Researcher: What surface does the binder cover on this target, a DUF86 domain-containing protein?

Modeller: A mostly helical one, with a few loop residues. The binder is a nanobody, and every structure and outcome here is computed rather than measured.

Researcher: The target sequence is MSKRGDVEFLRDIQEAIRRIRSYIEDMSYNGFLKDLKTEDAVVRNIEIIGEAVKNLSLDFKEKHDKIEWKKIAGTRDKIIHFYFGVNWDIVWDIIKNRLPVLEEEIQRLIEKEFEGVR

The starting nanobody, numbered sequentially like the target, is QVQLQESGGGLEQAGDSLRLSCAASGLIPNIKASGWFRQAPGKEREFVAYIRSDDGITYYTNSVKGRFTISRDNAKNTVYLQMNSLKPEDTAVYYCARSKGGFWLPTSDGDEYWGQGTQVTVSS

Computed backbone of the complex, before any changes:
């Protein structure tokens, strides 16, 4: 059973991914490491994704348990080491290799579960 | 330990097709996802294709959509990448991977298995 609030959180995830993609457009990893404002903006949007996942209803997440909801929600804890700060290698891997898959999965969920709602 | 072995790489001309195979030397229990990655000269490794074990849903990076197809043969314990309409920018070392932790994050304790890579070179 899907709630109307769930589609809003899914769209928050989509917007955060779109922002990250825009921020790093045509940027190399070395360029990213030197751009402190972009780094902060990316980490903030990764946190927004995690918060949106935490706000999805339990019923919705149980229905779509093929998606790694807990890992997505816990991403902030994985990229921030208590003693070493942000692990930028992991952040960059998320941006380049993981977010495109998540974007496709979220789009499929919106189309499947909320037909006619955008 | 179980090892992944890529095969099928080589030198091709633009427009040609090539099929990569990734065989495992034994069973890996609880694999949640399998995928292909590539690393071009002077570039970082990038995602190419991914297939979810439970339901077979596939994902592709934008530059290969419509040209590449990931598939699997569970009886042979093998994952394939069919590469059609090859372009010079597809030139890279291609790596296969399988993960017990799924696709989202490399785990600190998760079992990820990687192949050694196979070279694909596409001339114009």
């Amino acid at each position: 059973m899907s709630k109307r609030g769930d589609v809003e959180f899914l769209r928050d995830i989509q917007e955060a991914i779109r922002r990250i993609r825009s921020y790093i457009e045509d940027m190399s990893y070395n360029g990213f490491l030197k751009d402190l404002k972009t780094e902060d903006a990316v980490v903030r949007n990764i946190e927004i994704i995690g918060e949106a996942v935490k706000n999805l209803s339990l019923d919705f997440k149980e229905k779509h348990d093929k998606i790694e909801w807990k890992k997505i929600a816990g991403t902030r804890d994985k990229i921030i080491h208590f003693y070493f700060g942000v692990n930028w290698d992991i952040v960059w891997d998320i941006i380049k290799n993981r977010l495109p898959v998540l974007e496709e999965e979220i789009q499929r969920l919106i189309e499947k579960e909320f037909e006619g709602v955008r | 330990q179980v090892q992944l072995q890529e095969s099928g790489g080589g030198l091709e001309q633009a427009g040609d097709s090539l099929r990569l195979s990734c065989a495992a030397s034994g069973l890996i229990p609880n694999i949640k996802a399998s995928g292909w990655f590539r690393q071009a000269p002077g570039k970082e490794r990038e995602f190419v294709a991914y297939i979810r074990s439970d339901d077979g849903i596939t994902y592709y990076t934008n530059s290969v959509k419509g040209r590449f197809t990931i598939s699997r043969d569970n009886a042979k314990n093998t994952v394939y990448l069919q590469m059609n309409s090859l372009k010079p920018e597809d030139t890279a070392v291609y790596y296969c991977a399988r993960s017990k932790g799924g696709f989202w994050l490399p785990t600190s304790d998760g079992d990820e298995y990687w192949g050694q890579g196979t070279q694909v070179t596409v001339s114009s």

What about I to M at position 57 in CDR2, with L to Y at position 105 in CDR3?

Modeller: Predicted binding is greatly improved, and this variant becomes the working design. The starting nanobody has no reliable placement on the target. Now the binder's M57 rests against the target's R108, while its Y105 lies against K71 and K78 and hydrogen-bonds to the K71 backbone. Flexible methionine and a flat ring plausibly suit these long side chains, though neither edit can take sole credit.

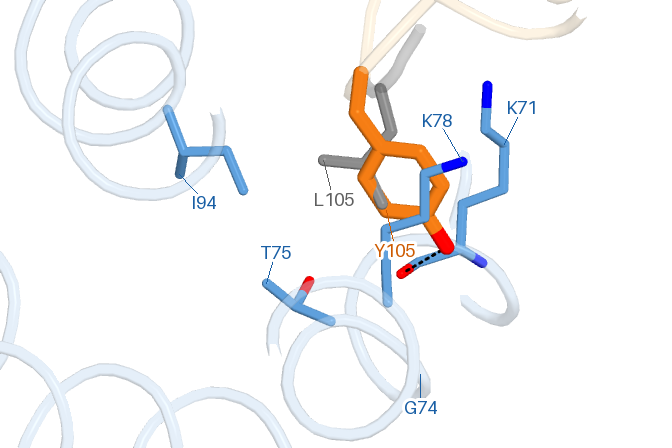
L to Y at position 105 near target K71 and K78, with the old side chain gray, the new one orange and target residues blue. Only one of the repeated predictions is pictured each time, with dashes for its possible hydrogen bonds; some don't hold up in repeat predictions, and the text doesn't count them.

Researcher: And M to Y at position 57, with Y to I at position 105?

Modeller: That is predicted to weaken binding sharply. The binder loses its defined placement, and with it the contacts to target R108, K71 and K78. Isoleucine lacks tyrosine's ring and hydroxyl, and tyrosine is bulkier than methionine, so either edit could be responsible.

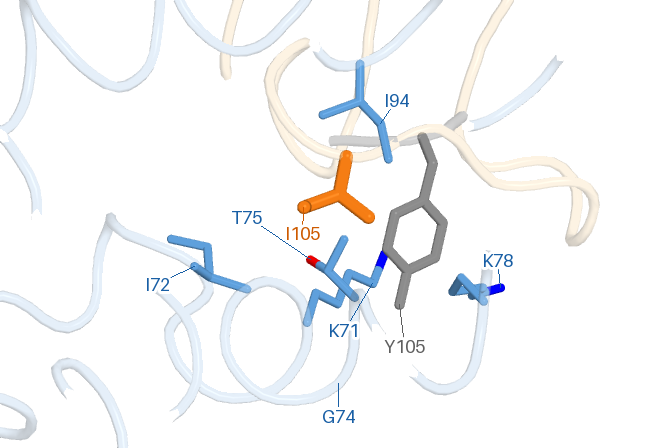
Y to I at position 105, with target K71, T75 and K78.

Researcher: What of Y to R at position 59 in CDR2, with W to K at position 104 in CDR3?

Modeller: The pair is predicted to be strongly deleterious, leaving no dependable binding mode. In the working design, the binder's Y59 lies along target V101, E104, E105 and R108, hydrogen-bonding to E105. Its W104 nestles among target residues including I72, I94, L99 and L102, and hydrogen-bonds to T75. A charged lysine probably suits that greasy pocket poorly.

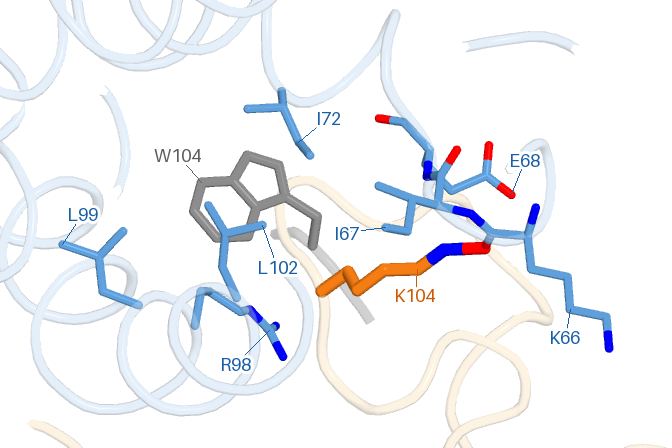
W to K at position 104, with target E68, I72, L99 and L102.

Researcher: How about R to E at position 52 in CDR2, with Y to D at position 105?

Modeller: Predicted binding is reduced. The binder's R52 touches target K66 and forms a salt bridge with E105, whereas E52 sits near the like-charged E68. The binder's D105 gains a salt bridge to K71 but gives up K78. The whole nanobody shifts, its F47 and Y50 leaving target V101 and its D109 approaching target D89. The new charge pair apparently cannot offset these costs.

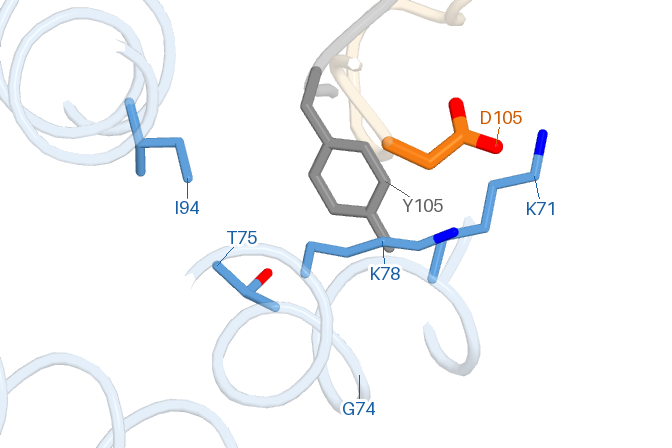
Y to D at position 105, with target K71 and K78.

Researcher: Take M to K at position 57, S to M at position 99 in CDR3, and Y to P at position 105.

Modeller: Together they are predicted to diminish binding. The binder's K57 puts positive charge beside target R108, a likely repulsion. P105 touches target I94 and R98 in place of K71 and K78, and position 99 makes no lasting contact either way. The binder's Y59 gains a hydrogen bond to R108, while its framework E44 loses one to W92.

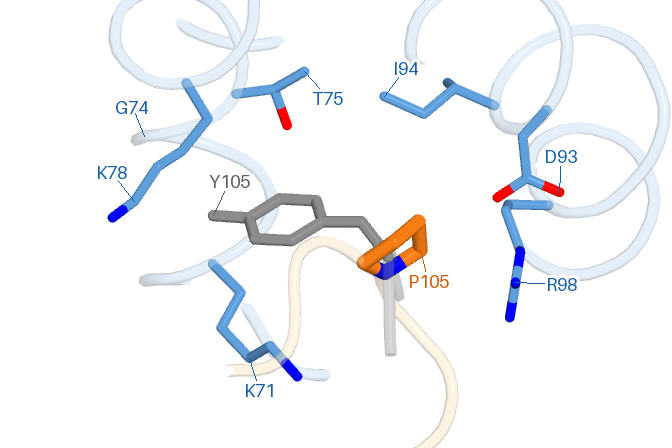
Y to P at position 105, with target K71, K78, I94 and R98.

Researcher: What about D to Q at position 54 in CDR2, with G to D at position 110 in CDR3?

Modeller: This variant is predicted to strengthen binding and becomes the working design. The binder's Q54 touches target K66 just as aspartate does, and position 110 has no persistent contact before or after. Elsewhere, the binder's D55 gains contact with K66 and its P106 with D93. The benefit may be indirect, through how the loops settle.

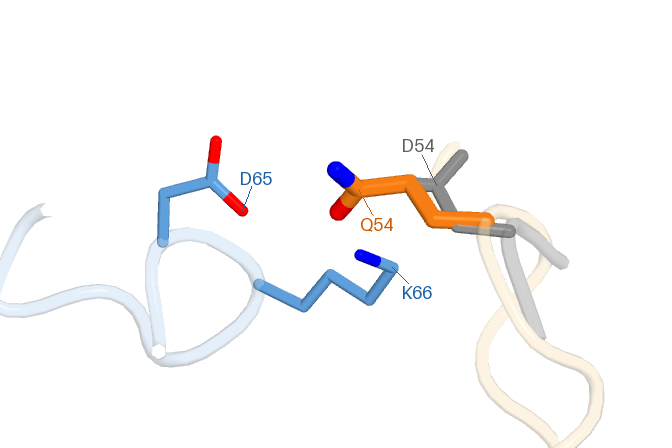
D to Q at position 54, with target D65 and K66.

Researcher: And R to Y at position 52, with T to Q at position 58, both in CDR2?

Modeller: They are predicted to weaken binding greatly. The binder's Y52 still reaches target K66 and E105 but cannot form the salt bridge, while Q58 keeps threonine's backbone hydrogen bond to R108. The binder's D55 gains a salt bridge to K66 and its Y59 a hydrogen bond to R108, but E44 loses its bond to W92. The missing positive charge is a plausible cause.

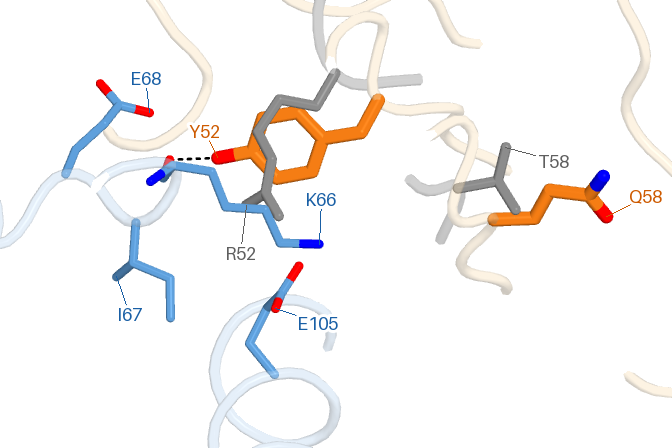
R to Y at position 52 and T to Q at position 58, with target K66 and E105.

Researcher: Suppose it is R to G at position 52, with Y to R at position 59.

Modeller: Predicted binding is much reduced, and no trustworthy placement emerges. Both original side chains engage target E105. Glycine has nothing to reach it with, and arginine at 59, despite its complementary charge, may miss the ring's fit against V101 and be repelled by R108.

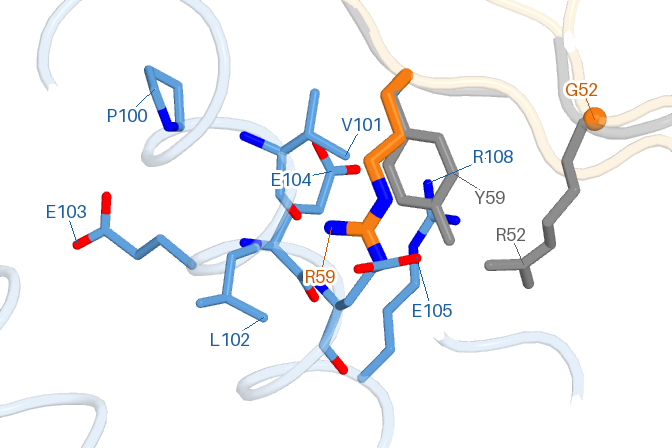
Y to R at position 59 and R to G at position 52, laid onto the working design's pose, with target V101, E105 and R108.

Researcher: What about W to V at position 104, with Y to L at position 105?

Modeller: These edits are predicted to be highly deleterious. The model cannot settle on a complex. Valine is probably too small for the tryptophan's pocket and cannot hydrogen-bond to target T75. Leucine replaces a ring that now touches K71, K78 and I94. Being hydrophobic seems insufficient for this pair.

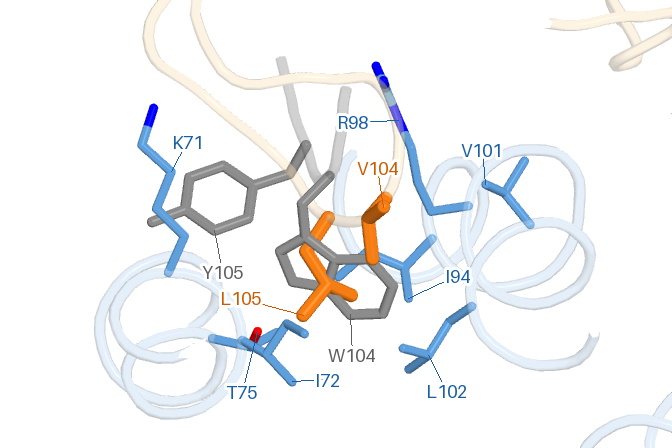
W to V at position 104 and Y to L at position 105, with target K71, I72, T75 and I94.

Researcher: And R to G at position 52, with P to G at position 106 in CDR3?

Modeller: That combination is predicted to diminish binding severely, with the binder's position left uncertain. It removes the arginine that pairs with target E105 and the proline that touches D93. Two glycines may also loosen the loops.

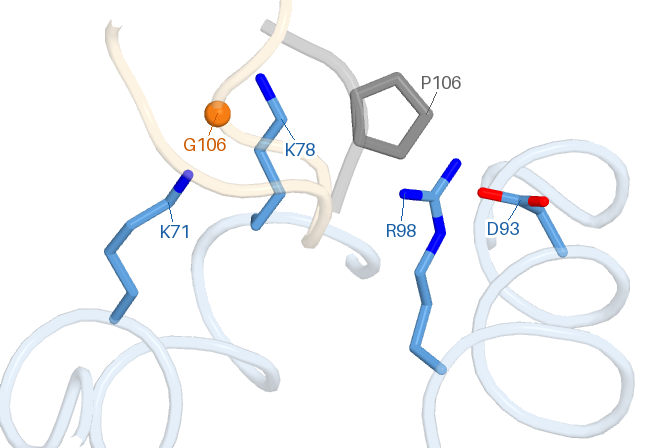
P to G at position 106, laid onto the working design's pose, with target D93 and R98.

Researcher: How does W to H at position 104 fare, with Y to E at position 105?

Modeller: Predicted binding is heavily reduced, without a credible docked arrangement. Histidine is aromatic but smaller and more polar than tryptophan, so it probably fills the pocket by target I72 and L102 poorly. Glutamate could pair with K71 or K78, but lacks tyrosine's broad face.

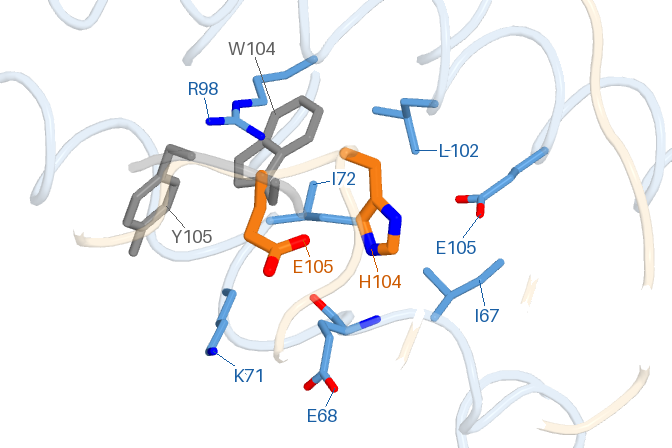
W to H at position 104 and Y to E at position 105, with target K71, I72 and L102.

Researcher: Consider S to N at position 53 in CDR2, with K to R at position 100 and G to S at position 101 in CDR3.

Modeller: The set is predicted to boost binding, and it becomes the working design. Binder positions 53 and 100 make no stable contact before or after, and S101 keeps glycine's backbone hydrogen bond to target K71. The binder's E44 gains a hydrogen bond to the Y29 backbone and leans against W92, while P106 eases off D93. Contacts at the edited sites don't explain the gain.

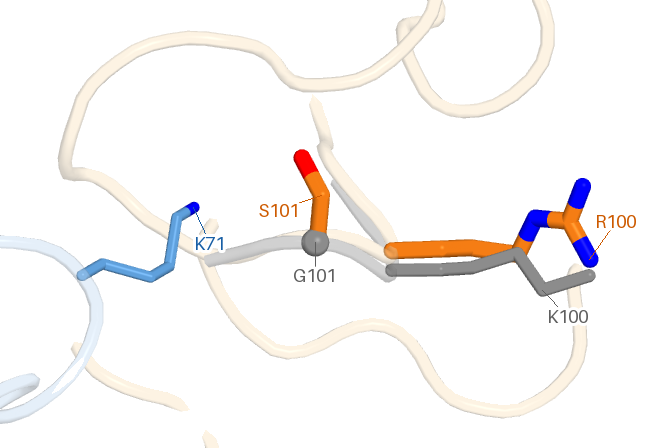
G to S at position 101 and K to R at position 100, with target K71.

Researcher: What about R to H at position 52, with D to E at position 55, both in CDR2?

Modeller: Binding is predicted to weaken markedly, and the placement becomes unreliable. Histidine is shorter than arginine and mostly uncharged, making it a poor salt-bridge partner for target E105. Glutamate keeps the charge of the aspartate beside K66, though its extra length may matter too.

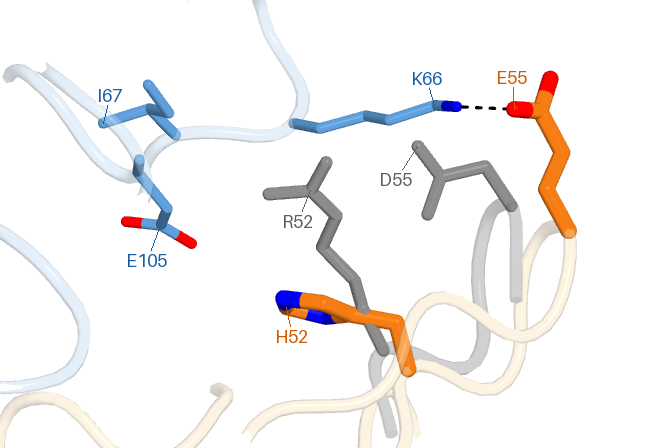
R to H at position 52 and D to E at position 55, with target K66 and E105.

Researcher: And D to Y at position 55, T to D at position 58, and P to R at position 106?

Modeller: The combination is predicted to be very deleterious, yielding no convincing complex. In the working design, the binder's D55 touches target K66, T58 bonds to R108 through its backbone, and P106 only grazes D93 and R98. Every edit alters charge, and the cause cannot be singled out.

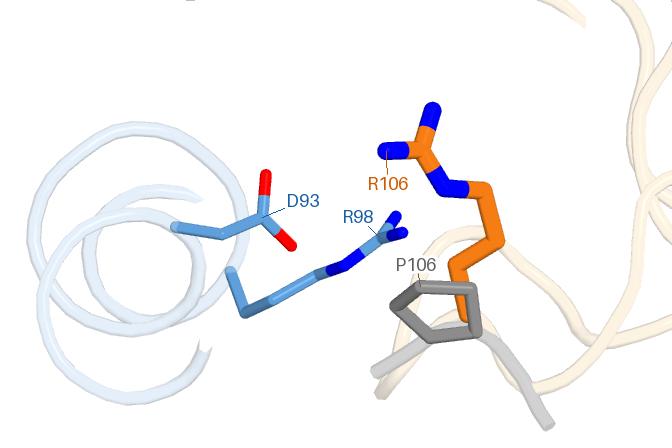
P to R at position 106, with target D93 and R98.

Researcher: What of R to G at position 52, with Y to F at position 59?

Modeller: Predicted binding is again drastically reduced, with no clear binding mode. Phenylalanine keeps the ring but lacks the hydroxyl, so both the salt bridge and the hydrogen bond to target E105 are removed. Since glycine at 52 accompanies large predicted losses with other partners too, the hydroxyl's own worth stays uncertain.

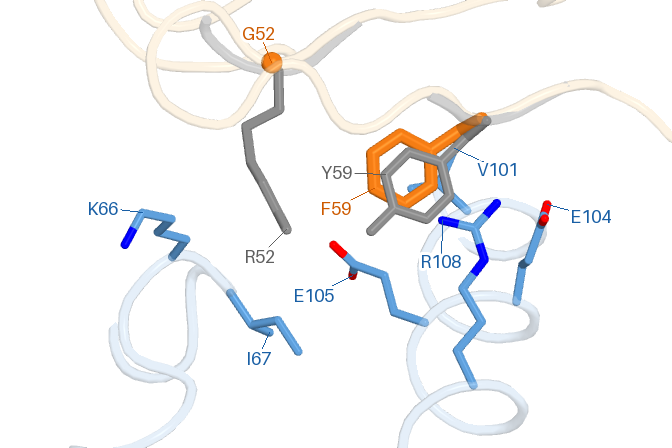
Y to F at position 59 and R to G at position 52, laid onto the working design's pose, with target V101 and E105.

Researcher: How about F to L at position 103, with P to S at position 106, both in CDR3?

Modeller: This is predicted to diminish binding. The binder's L103 keeps the backbone hydrogen bonds to target E68 and R98 and the contact with V101, but loses the ring's contact with R98. New hydrogen bonds join the binder's S106 to K78 and its Y50 to R98, while its F37 leaves N97 and its Y105 leaves I94. The lost packing seems to outweigh those bonds.

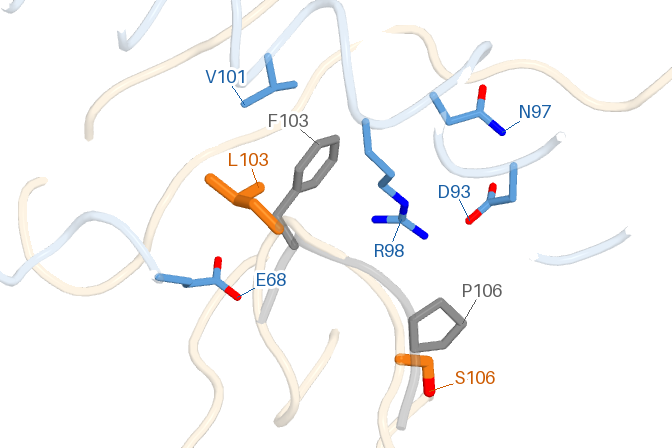
F to L at position 103 and P to S at position 106, with target D93, R98 and V101.

Researcher: Which design is best overall?

Modeller: The one carrying N53, Q54, M57, R100, S101, Y105 and D110, with a confidently modelled interface and predicted binding far above the start. Its sequence is QVQLQESGGGLEQAGDSLRLSCAASGLIPNIKASGWFRQAPGKEREFVAYIRNQDGMTYYTNSVKGRFTISRDNAKNTVYLQMNSLKPEDTAVYYCARSRSGFWYPTSDDDEYWGQGTQVTVSS

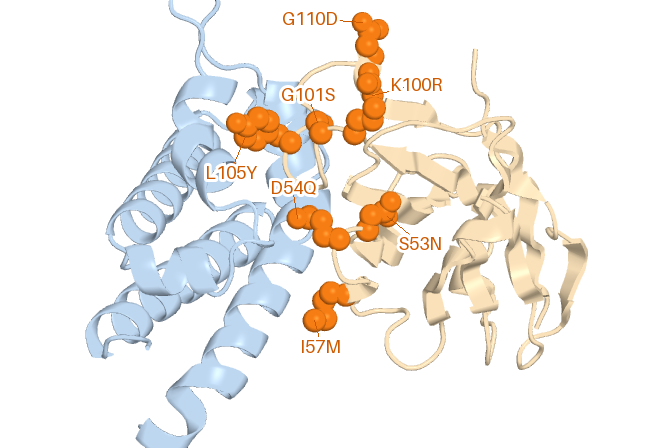
The final complex, with the target pale blue, the binder pale orange and side chains that differ from the start as orange spheres.

Researcher: So what does this target want from a binder?

Modeller: The predictions favor a run of aromatics in CDR3: F103 against target R98 and V101, W104 in the pocket lined by I72, I94, L99 and L102, and Y105 along K71 and K78. In CDR2, they favor positive R52 and aromatic Y59 at target E105, with uncharged, flexible M57 beside R108. The binder's framework contributes too, with F37 and F47 at target N97, E44 at Y29 and W92, and K65 paired with E104.

Because edits come in groups, individual preferences remain inferences. Still, the predictions argue against shrinking or charging the aromatics, replacing R52, placing like charges together, or trading broad packing for a new polar contact.